# Side-chain substitutions in a minibinder against a *Methylotenera* BolA family protein

A histidine marked the site studied on this BolA family protein from *Methylotenera*. It lay on a helix among methionine, isoleucine and tyrosine side chains, with a strand nearby offering backbone hydrogen bonds. The starting design, a 90-residue minibinder, met this surface through its second and third helices. All structures and binding outcomes described here were computed, not measured.

Target sequence: MLSAQQLETYITQNLACDYIKVLGDDGTHFEAVIVSPEFVGKTMIKQHQLVYAALGDRMRAEIHALSMRTLTPEAWLKLQGGN

Starting binder sequence: MKRISFREAVLLDRRIDREAEREYGDDAERVIDEALERVYEYLVERGYDPENVRRELNPLLNKFALYGRGGSPEELLEAKRRVYEEAESQ

In silico complex, binder last:
């Protein structure tokens, strides 16, 4: 099945990422933080759609348990600096 | 801080989405896309834990994005109806 590392690879191959981290160490769910300039000017729904598009057909049956936090680079800097 | 469950989040999204539609009028496409941002803001302003809210809204974001992947406003509205109906049947 898919690993956290495979998810990172698939996403970054098709989406420009300033930062990405996928975790799956709880054995139940994958969690991801994805920072991309492509998210600028898009709603959270549209940002999630971009990630699913980058993952392609692999999302169909296997990745419905992926929890994502999508952030613009500006939002990411604010989170690190004083959330 | 207050905490919200997924089911409560679904019901609130539905209500706030309808209220946002009235507020924005002719910008229905943007209202549809921005409803979850408004749900988040509403809950945080009322003292809900931002981390809990973000995590409970995430399944809605995932389903709306997945079911509405064609990208048209009609497909997103259909995706939202499907999600609300699934939540009500459970």

Each candidate was compared with the parent, meaning the best design up to that point. All substitutions were in the binder.

## Leu61His + Ala65Ile

In the binder's third helix, Leu61 packed against target Met44, Ile45 and His48, and Ala65 against target His48, Gln49 and Tyr52. Predicted affinity was severely compromised, and no reliable complex emerged. Histidine may have been too polar for the patch, or isoleucine too bulky for the alanine's place.

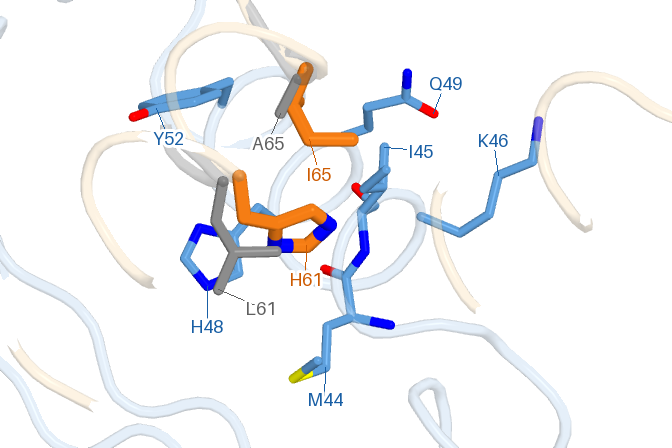
Leu61His + Ala65Ile overlaid on the parent's pose near target Met44, Ile45, His48 and Tyr52, with old side chains gray, new ones orange and target residues blue. Throughout, dashed lines are the polar contacts of just the one model drawn; some don't hold up in repeat predictions, and the text doesn't count them.

## Asp33Glu + Ala65Gln

Asp33, in the binder's second helix, rested on target Thr43, while Ala65 faced target His48, Gln49 and Tyr52. The candidate was predicted to be a greatly impaired binder, and its placement was uncertain. Both substitutions lengthened a side chain already touching the target, so either could have caused crowding.

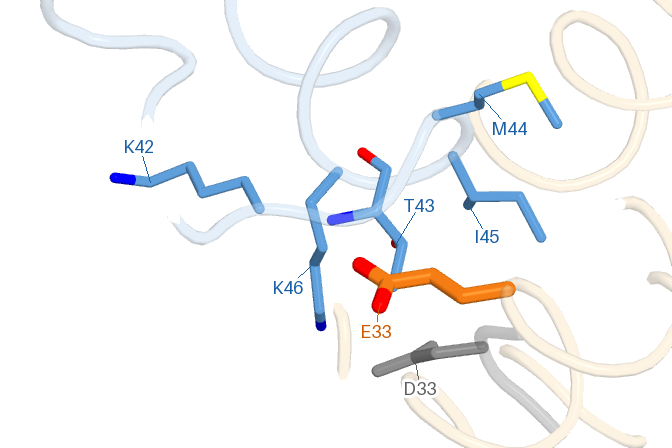
Asp33Glu on the parent's pose, beside target Thr43, Met44 and Lys46.

## Ala65Ser

Here the alanine against target His48, Gln49 and Tyr52 gained only a hydroxyl group. This left predicted binding essentially unchanged. Ser65 hydrogen-bonded to the backbone of target Ile45 and packed against His48 and Tyr52. Binder Glu51 gained a salt bridge to target Arg69, but binder Asn62 lost touch with target Tyr52. Serine was apparently small enough to fit, and the parent was kept.

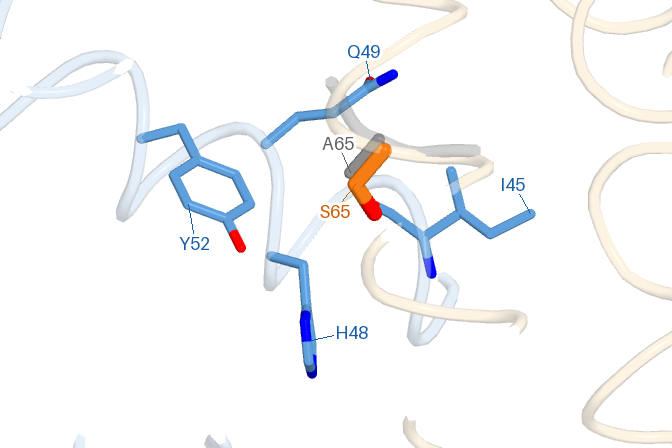
Ala65Ser among target Ile45, His48, Gln49 and Tyr52.

## Glu37Arg + Arg54Phe

Binder Glu37 packed against target Met44 and hydrogen-bonded to its backbone, while binder Arg54 lay against the like-charged target Arg69. Modelled affinity was maintained, and the parent stood. Arg37 only grazed Met44, whereas Phe54 kept the packing on Arg69, which also formed a salt bridge with binder Glu51. Relief of charge repulsion may have offset the lost hydrogen bond.

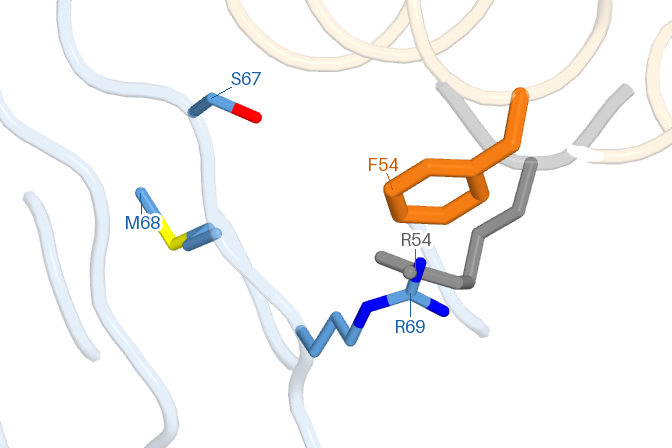
Arg54Phe beside target Ser67, Met68 and Arg69.

## Asn62Ser + Leu66Phe

Binder Asn62 hydrogen-bonded to target His48, Tyr52 and the backbone of target Leu66; the binder's own Leu66 packed against Tyr52. In terms of predicted binding, this was a long step backward, with no dependable pose. Serine may have been too short to reach the asparagine's partners, though the larger phenylalanine could equally have been responsible.

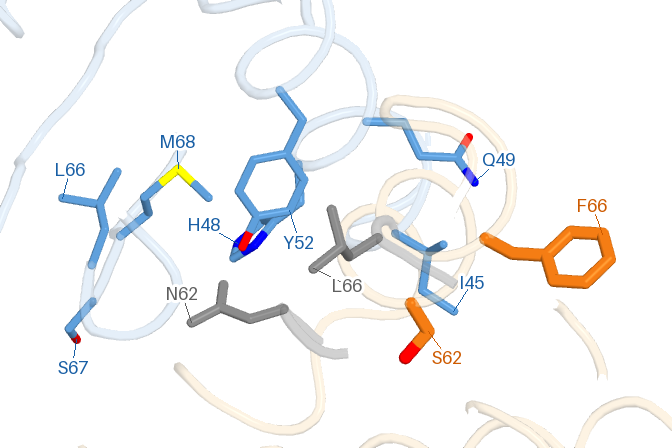
Asn62Ser + Leu66Phe on the parent's pose, near target His48, Tyr52 and Leu66.

## Asn62Lys + Ala65Val

These binder residues, a helical turn apart, both contacted target His48 and Tyr52. The pair was computed to be strongly detrimental, and the binder could not be placed with confidence. Lysine cannot accept hydrogen bonds as an amide does, and valine adds branching close to the backbone. Either might have disturbed the fit.

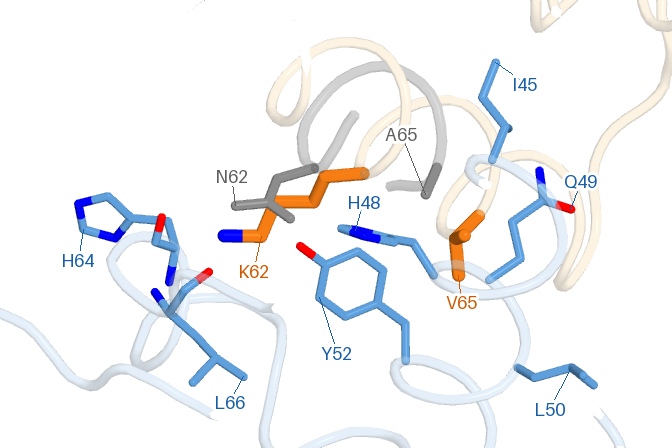
Asn62Lys + Ala65Val on the parent's pose, facing target His48, Gln49 and Tyr52.

## Asp33His + Asn62Tyr

Rings replaced binder Asp33, which touched target Thr43, and binder Asn62, which linked the target's helix and strand. Expected affinity was heavily compromised, and the model settled on no clear arrangement. Tyrosine plausibly lacked room, although the loss of charge at position 33 could also have mattered.

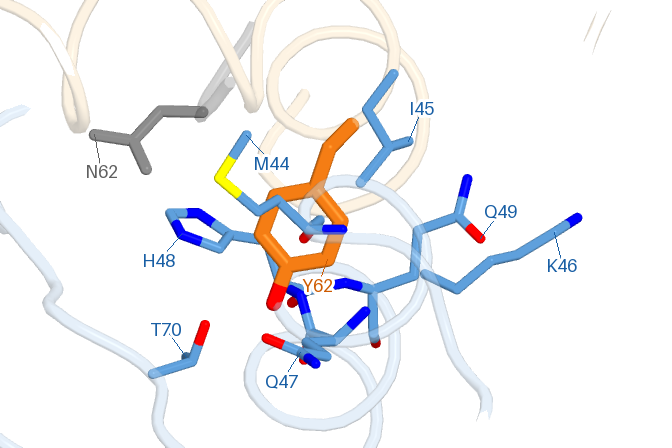
Asn62Tyr superimposed on the parent's pose, with target Met44, Ile45, His48 and Gln49.

## Asn58Gln + Leu61Trp

Binder Asn58 hydrogen-bonded to target Ser67 and the backbone of Met68, and binder Leu61 covered target Met44, Ile45 and His48. The prediction was for an impaired binder, without a trustworthy pose. Glutamine may have overreached the strand, or tryptophan may have fitted the leucine's patch poorly.

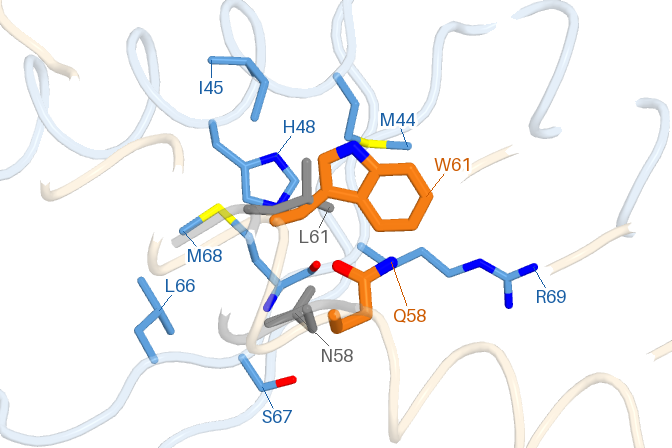
Asn58Gln + Leu61Trp near target Met44, His48, Ser67 and Met68.

## Glu34Gln + Asn62Trp

Binder Glu34 only brushed target Thr43, whereas Asn62 bonded to target His48, Tyr52 and the strand backbone. The substitutions greatly weakened predicted binding and left the complex unresolved. Tryptophan was the likelier cause, since every candidate lacking Asn62 had fared badly, but none had changed that position alone.

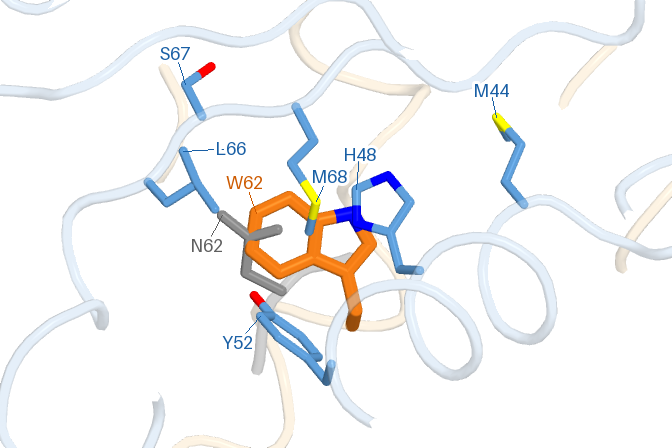
Asn62Trp on the parent's pose, among target His48, Tyr52, Leu66 and Met68.

## Glu45Ser

Glu45, in the binder's second helix, made no lasting contact with the target. Computed affinity held level, so the parent was retained. Ser45 likewise stayed clear of the interface. Binder Asn62 again lost target Tyr52 while other contacts formed, suggesting that this particular interaction was dispensable.

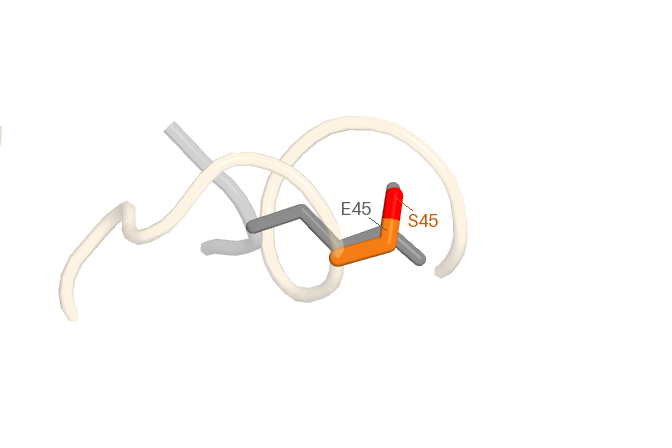
Glu45Ser, with no target residue near enough to be drawn.

## Asp33Asn + Gly71Ile

Binder Asp33 lay on target Thr43, and Gly71, in a binder loop, skimmed target Lys46. Predicted binding fell far behind that of the parent, and no convincing pose was found. Asparagine removed a negative charge near that lysine, while isoleucine may have strained a loop that relied on glycine's flexibility.

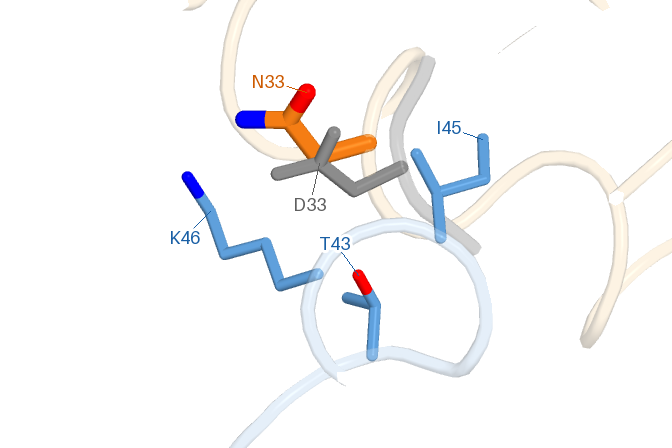
Asp33Asn beside target Thr43, Ile45 and Lys46.

## Phe64Ile + Ala65Ser

Binder Phe64 packed against target Ile45, and Ala65 against target His48, Gln49 and Tyr52. The pair was predicted to be beneficial, and this candidate became the parent. Ile64 kept the contact with Ile45, while Ser65 packed against His48 and hydrogen-bonded to it. Binder Asn62 exchanged its bonds to His48 and Tyr52 for packing on target Ser67 and a bond to the Met68 backbone, and binder Glu29 reached target Lys46.

Because Ala65Ser alone had been neutral, the gain probably required Ile64, by itself or together with the serine. The smaller side chain may have let the helix settle differently.

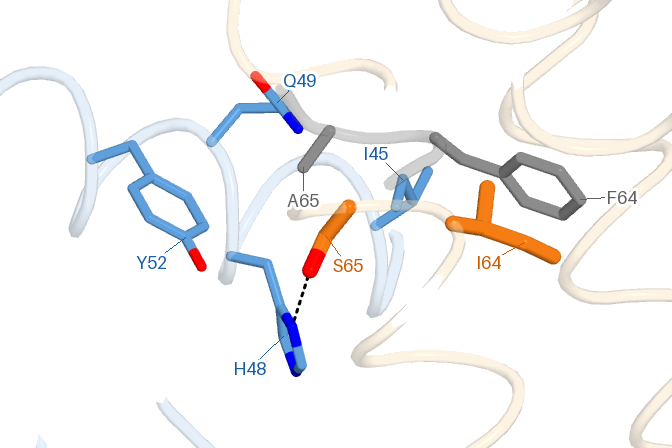
Phe64Ile + Ala65Ser against target Ile45, His48, Gln49 and Tyr52.

## Arg54Met + Leu66Ile

In the new parent, binder Arg54 remained near target Arg69, and binder Leu66 lightly touched target Tyr52 and His64. Modelled affinity was badly compromised, with no well-defined complex. Since an earlier candidate had tolerated phenylalanine at position 54, suspicion fell more on the β-branched isoleucine, which suits helices less well than leucine.

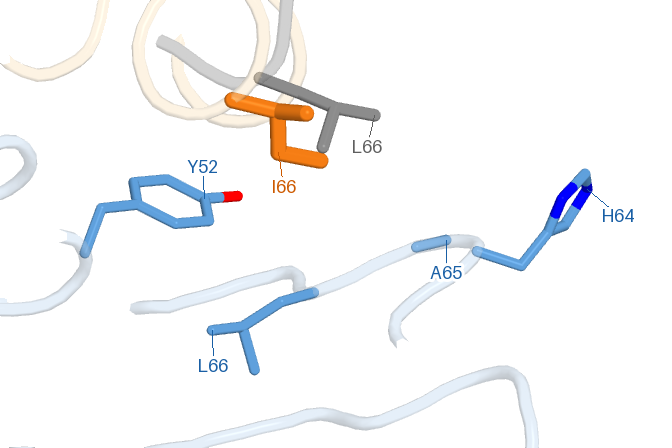
Leu66Ile on the parent's pose, near target Tyr52, His64 and Leu66.

## Ser65Trp

Binder Ser65 sat against target His48 and hydrogen-bonded to it. The candidate emerged as a much poorer binder in the prediction and lacked a credible pose. This single substitution pointed to limited space at position 65, consistent with the tolerance of alanine and serine and the losses in pairs containing valine, isoleucine or glutamine.

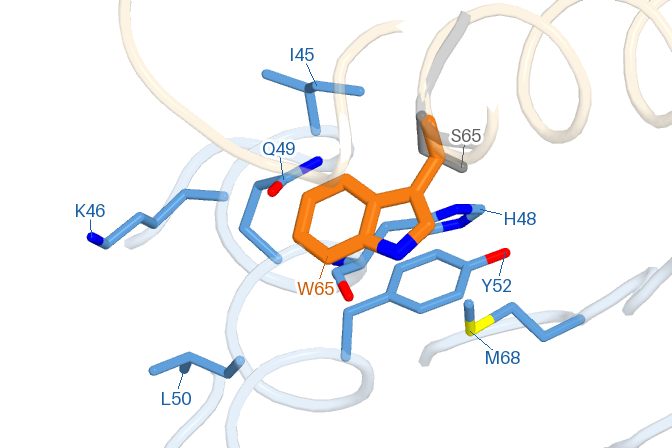
Ser65Trp on the parent's pose, among target Ile45, His48, Gln49 and Tyr52.

## Arg30Lys + Leu77Glu

Neither Arg30, in the binder's second helix, nor Leu77, in its fourth, had a persistent target contact. The substitutions strengthened predicted binding and were both carried forward. The new side chains also stayed off the target. Elsewhere, binder Glu29 gained a hydrogen bond to target Thr43, Leu36 packing on target Met44, and Leu66 packing on target Ile63, while binder Leu61 left target Ile45. The effect was presumably indirect and could not be assigned to either substitution.

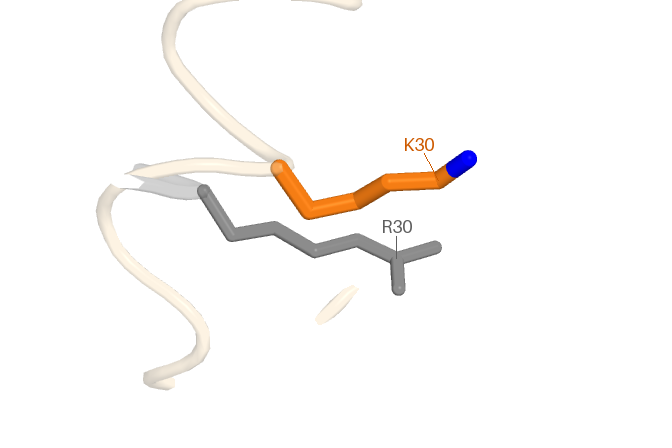
Arg30Lys, with no target residue within drawing distance.

## Glu29Phe + Arg69Gln

Binder Glu29 hydrogen-bonded to target Thr43, packed against Ile45 and formed a salt bridge with Lys46. The binder's loop residue Arg69 rested on target Tyr52, close to the like-charged target Arg60. Predicted affinity worsened sharply. Phe29 made no stable contact, and Gln69 packed against Arg60. Binder Asp33 took over the bonds to Thr43 and Lys46 but lost its hold on target Met44. Loss of the glutamate probably outweighed any relief of repulsion, although the substitutions were not separated.

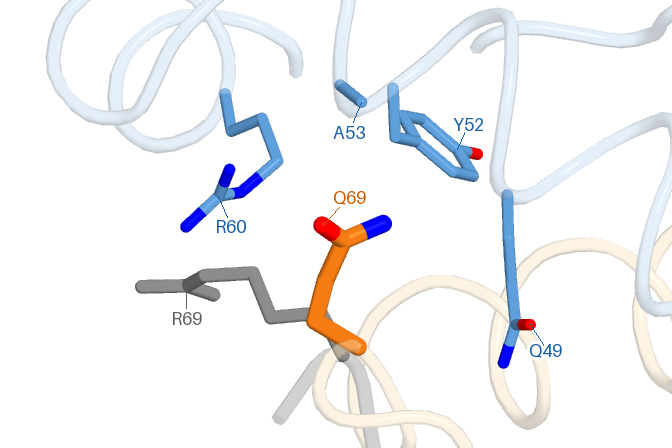
Arg69Gln near target Gln49, Tyr52 and Arg60, with the old binder laid onto the new pose.

## Pro59Ile

Pro59 lay within the binder's third helix and had no regular contact with the target. In predicted binding, the candidate was an improvement, and it became the parent. Ile59 did not engage the target either, so contacts did not explain the gain. Proline lacks a backbone amide hydrogen, and replacing it may have steadied the helix carrying Asn58, Leu61 and Asn62.

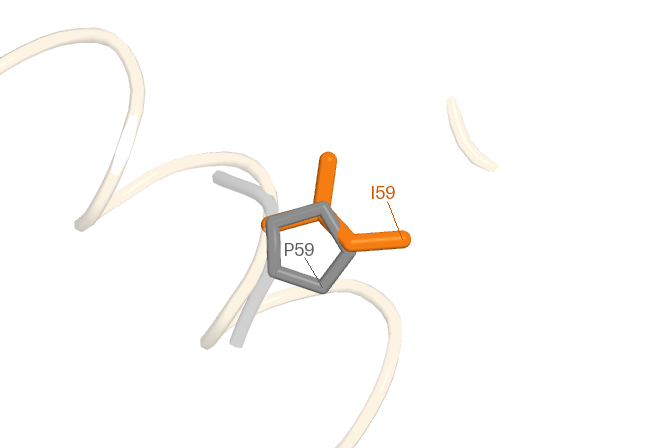
Pro59Ile, with no target residue close enough to appear.

## Leu76Arg

Leu76, in the binder's fourth helix, packed against target Ile45. The substitution was computed to be highly detrimental, leaving no reliable docking arrangement. A charged side chain was probably ill suited to this nonpolar contact, and it may also have disturbed the binder's own packing.

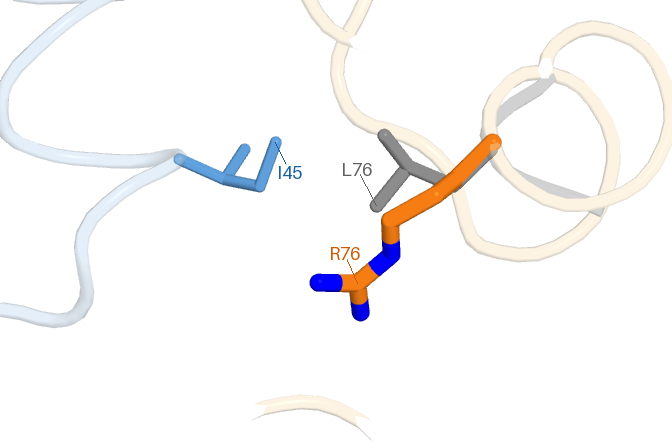
Leu76Arg on the parent's pose, next to target Ile45.

## The resulting design

The best design carried Arg30Lys + Pro59Ile + Phe64Ile + Ala65Ser + Leu77Glu. It was predicted to bind far better than the starting design, and its interface was modelled with confidence.

Final binder sequence: MKRISFREAVLLDRRIDREAEREYGDDAEKVIDEALERVYEYLVERGYDPENVRRELNILLNKISLYGRGGSPEELEEAKRRVYEEAESQ

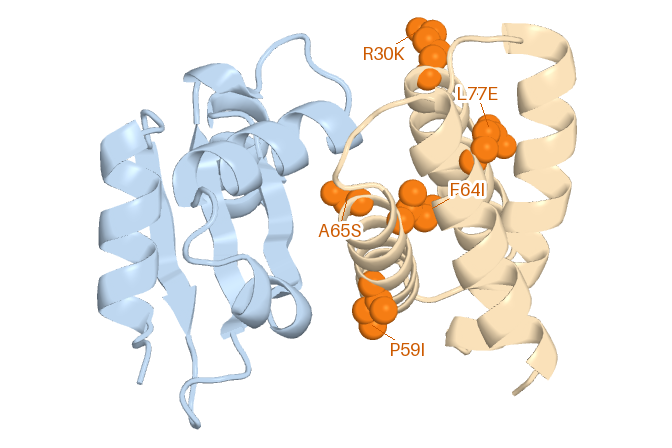
The final complex, with the target pale blue, the binder pale orange and side chains differing from the start shown as orange spheres.

## What the predictions favored at this site

The predictions favored a small residue at binder position 65 against target His48, with serine supplying a hydrogen bond. Aliphatic side chains suited the adjacent nonpolar patch: binder Leu36 and Leu61 covered target Met44, and binder Ile32 and Leu76 covered target Ile45. Binder Leu66 packed against target Ile63 and His64.

Polar anchors flanked these contacts. The short amides of binder Asn58 and Asn62 bonded to the backbone of target Met68, while the acidic binder Glu29 and Asp33 engaged target Thr43, Lys46 and the Met44 backbone. Replacing any of these accompanied a predicted loss, though always alongside another substitution.

The clearest things to avoid were bulk at position 65 and a positive charge at position 76. Removing the like-charge pairings with target Arg60 and Arg69 brought no predicted gain in the pairs tried. The models instead favored isoleucine over phenylalanine at position 64 alongside Ser65, the peripheral pair Lys30 and Glu77, and isoleucine in place of proline within the main binding helix.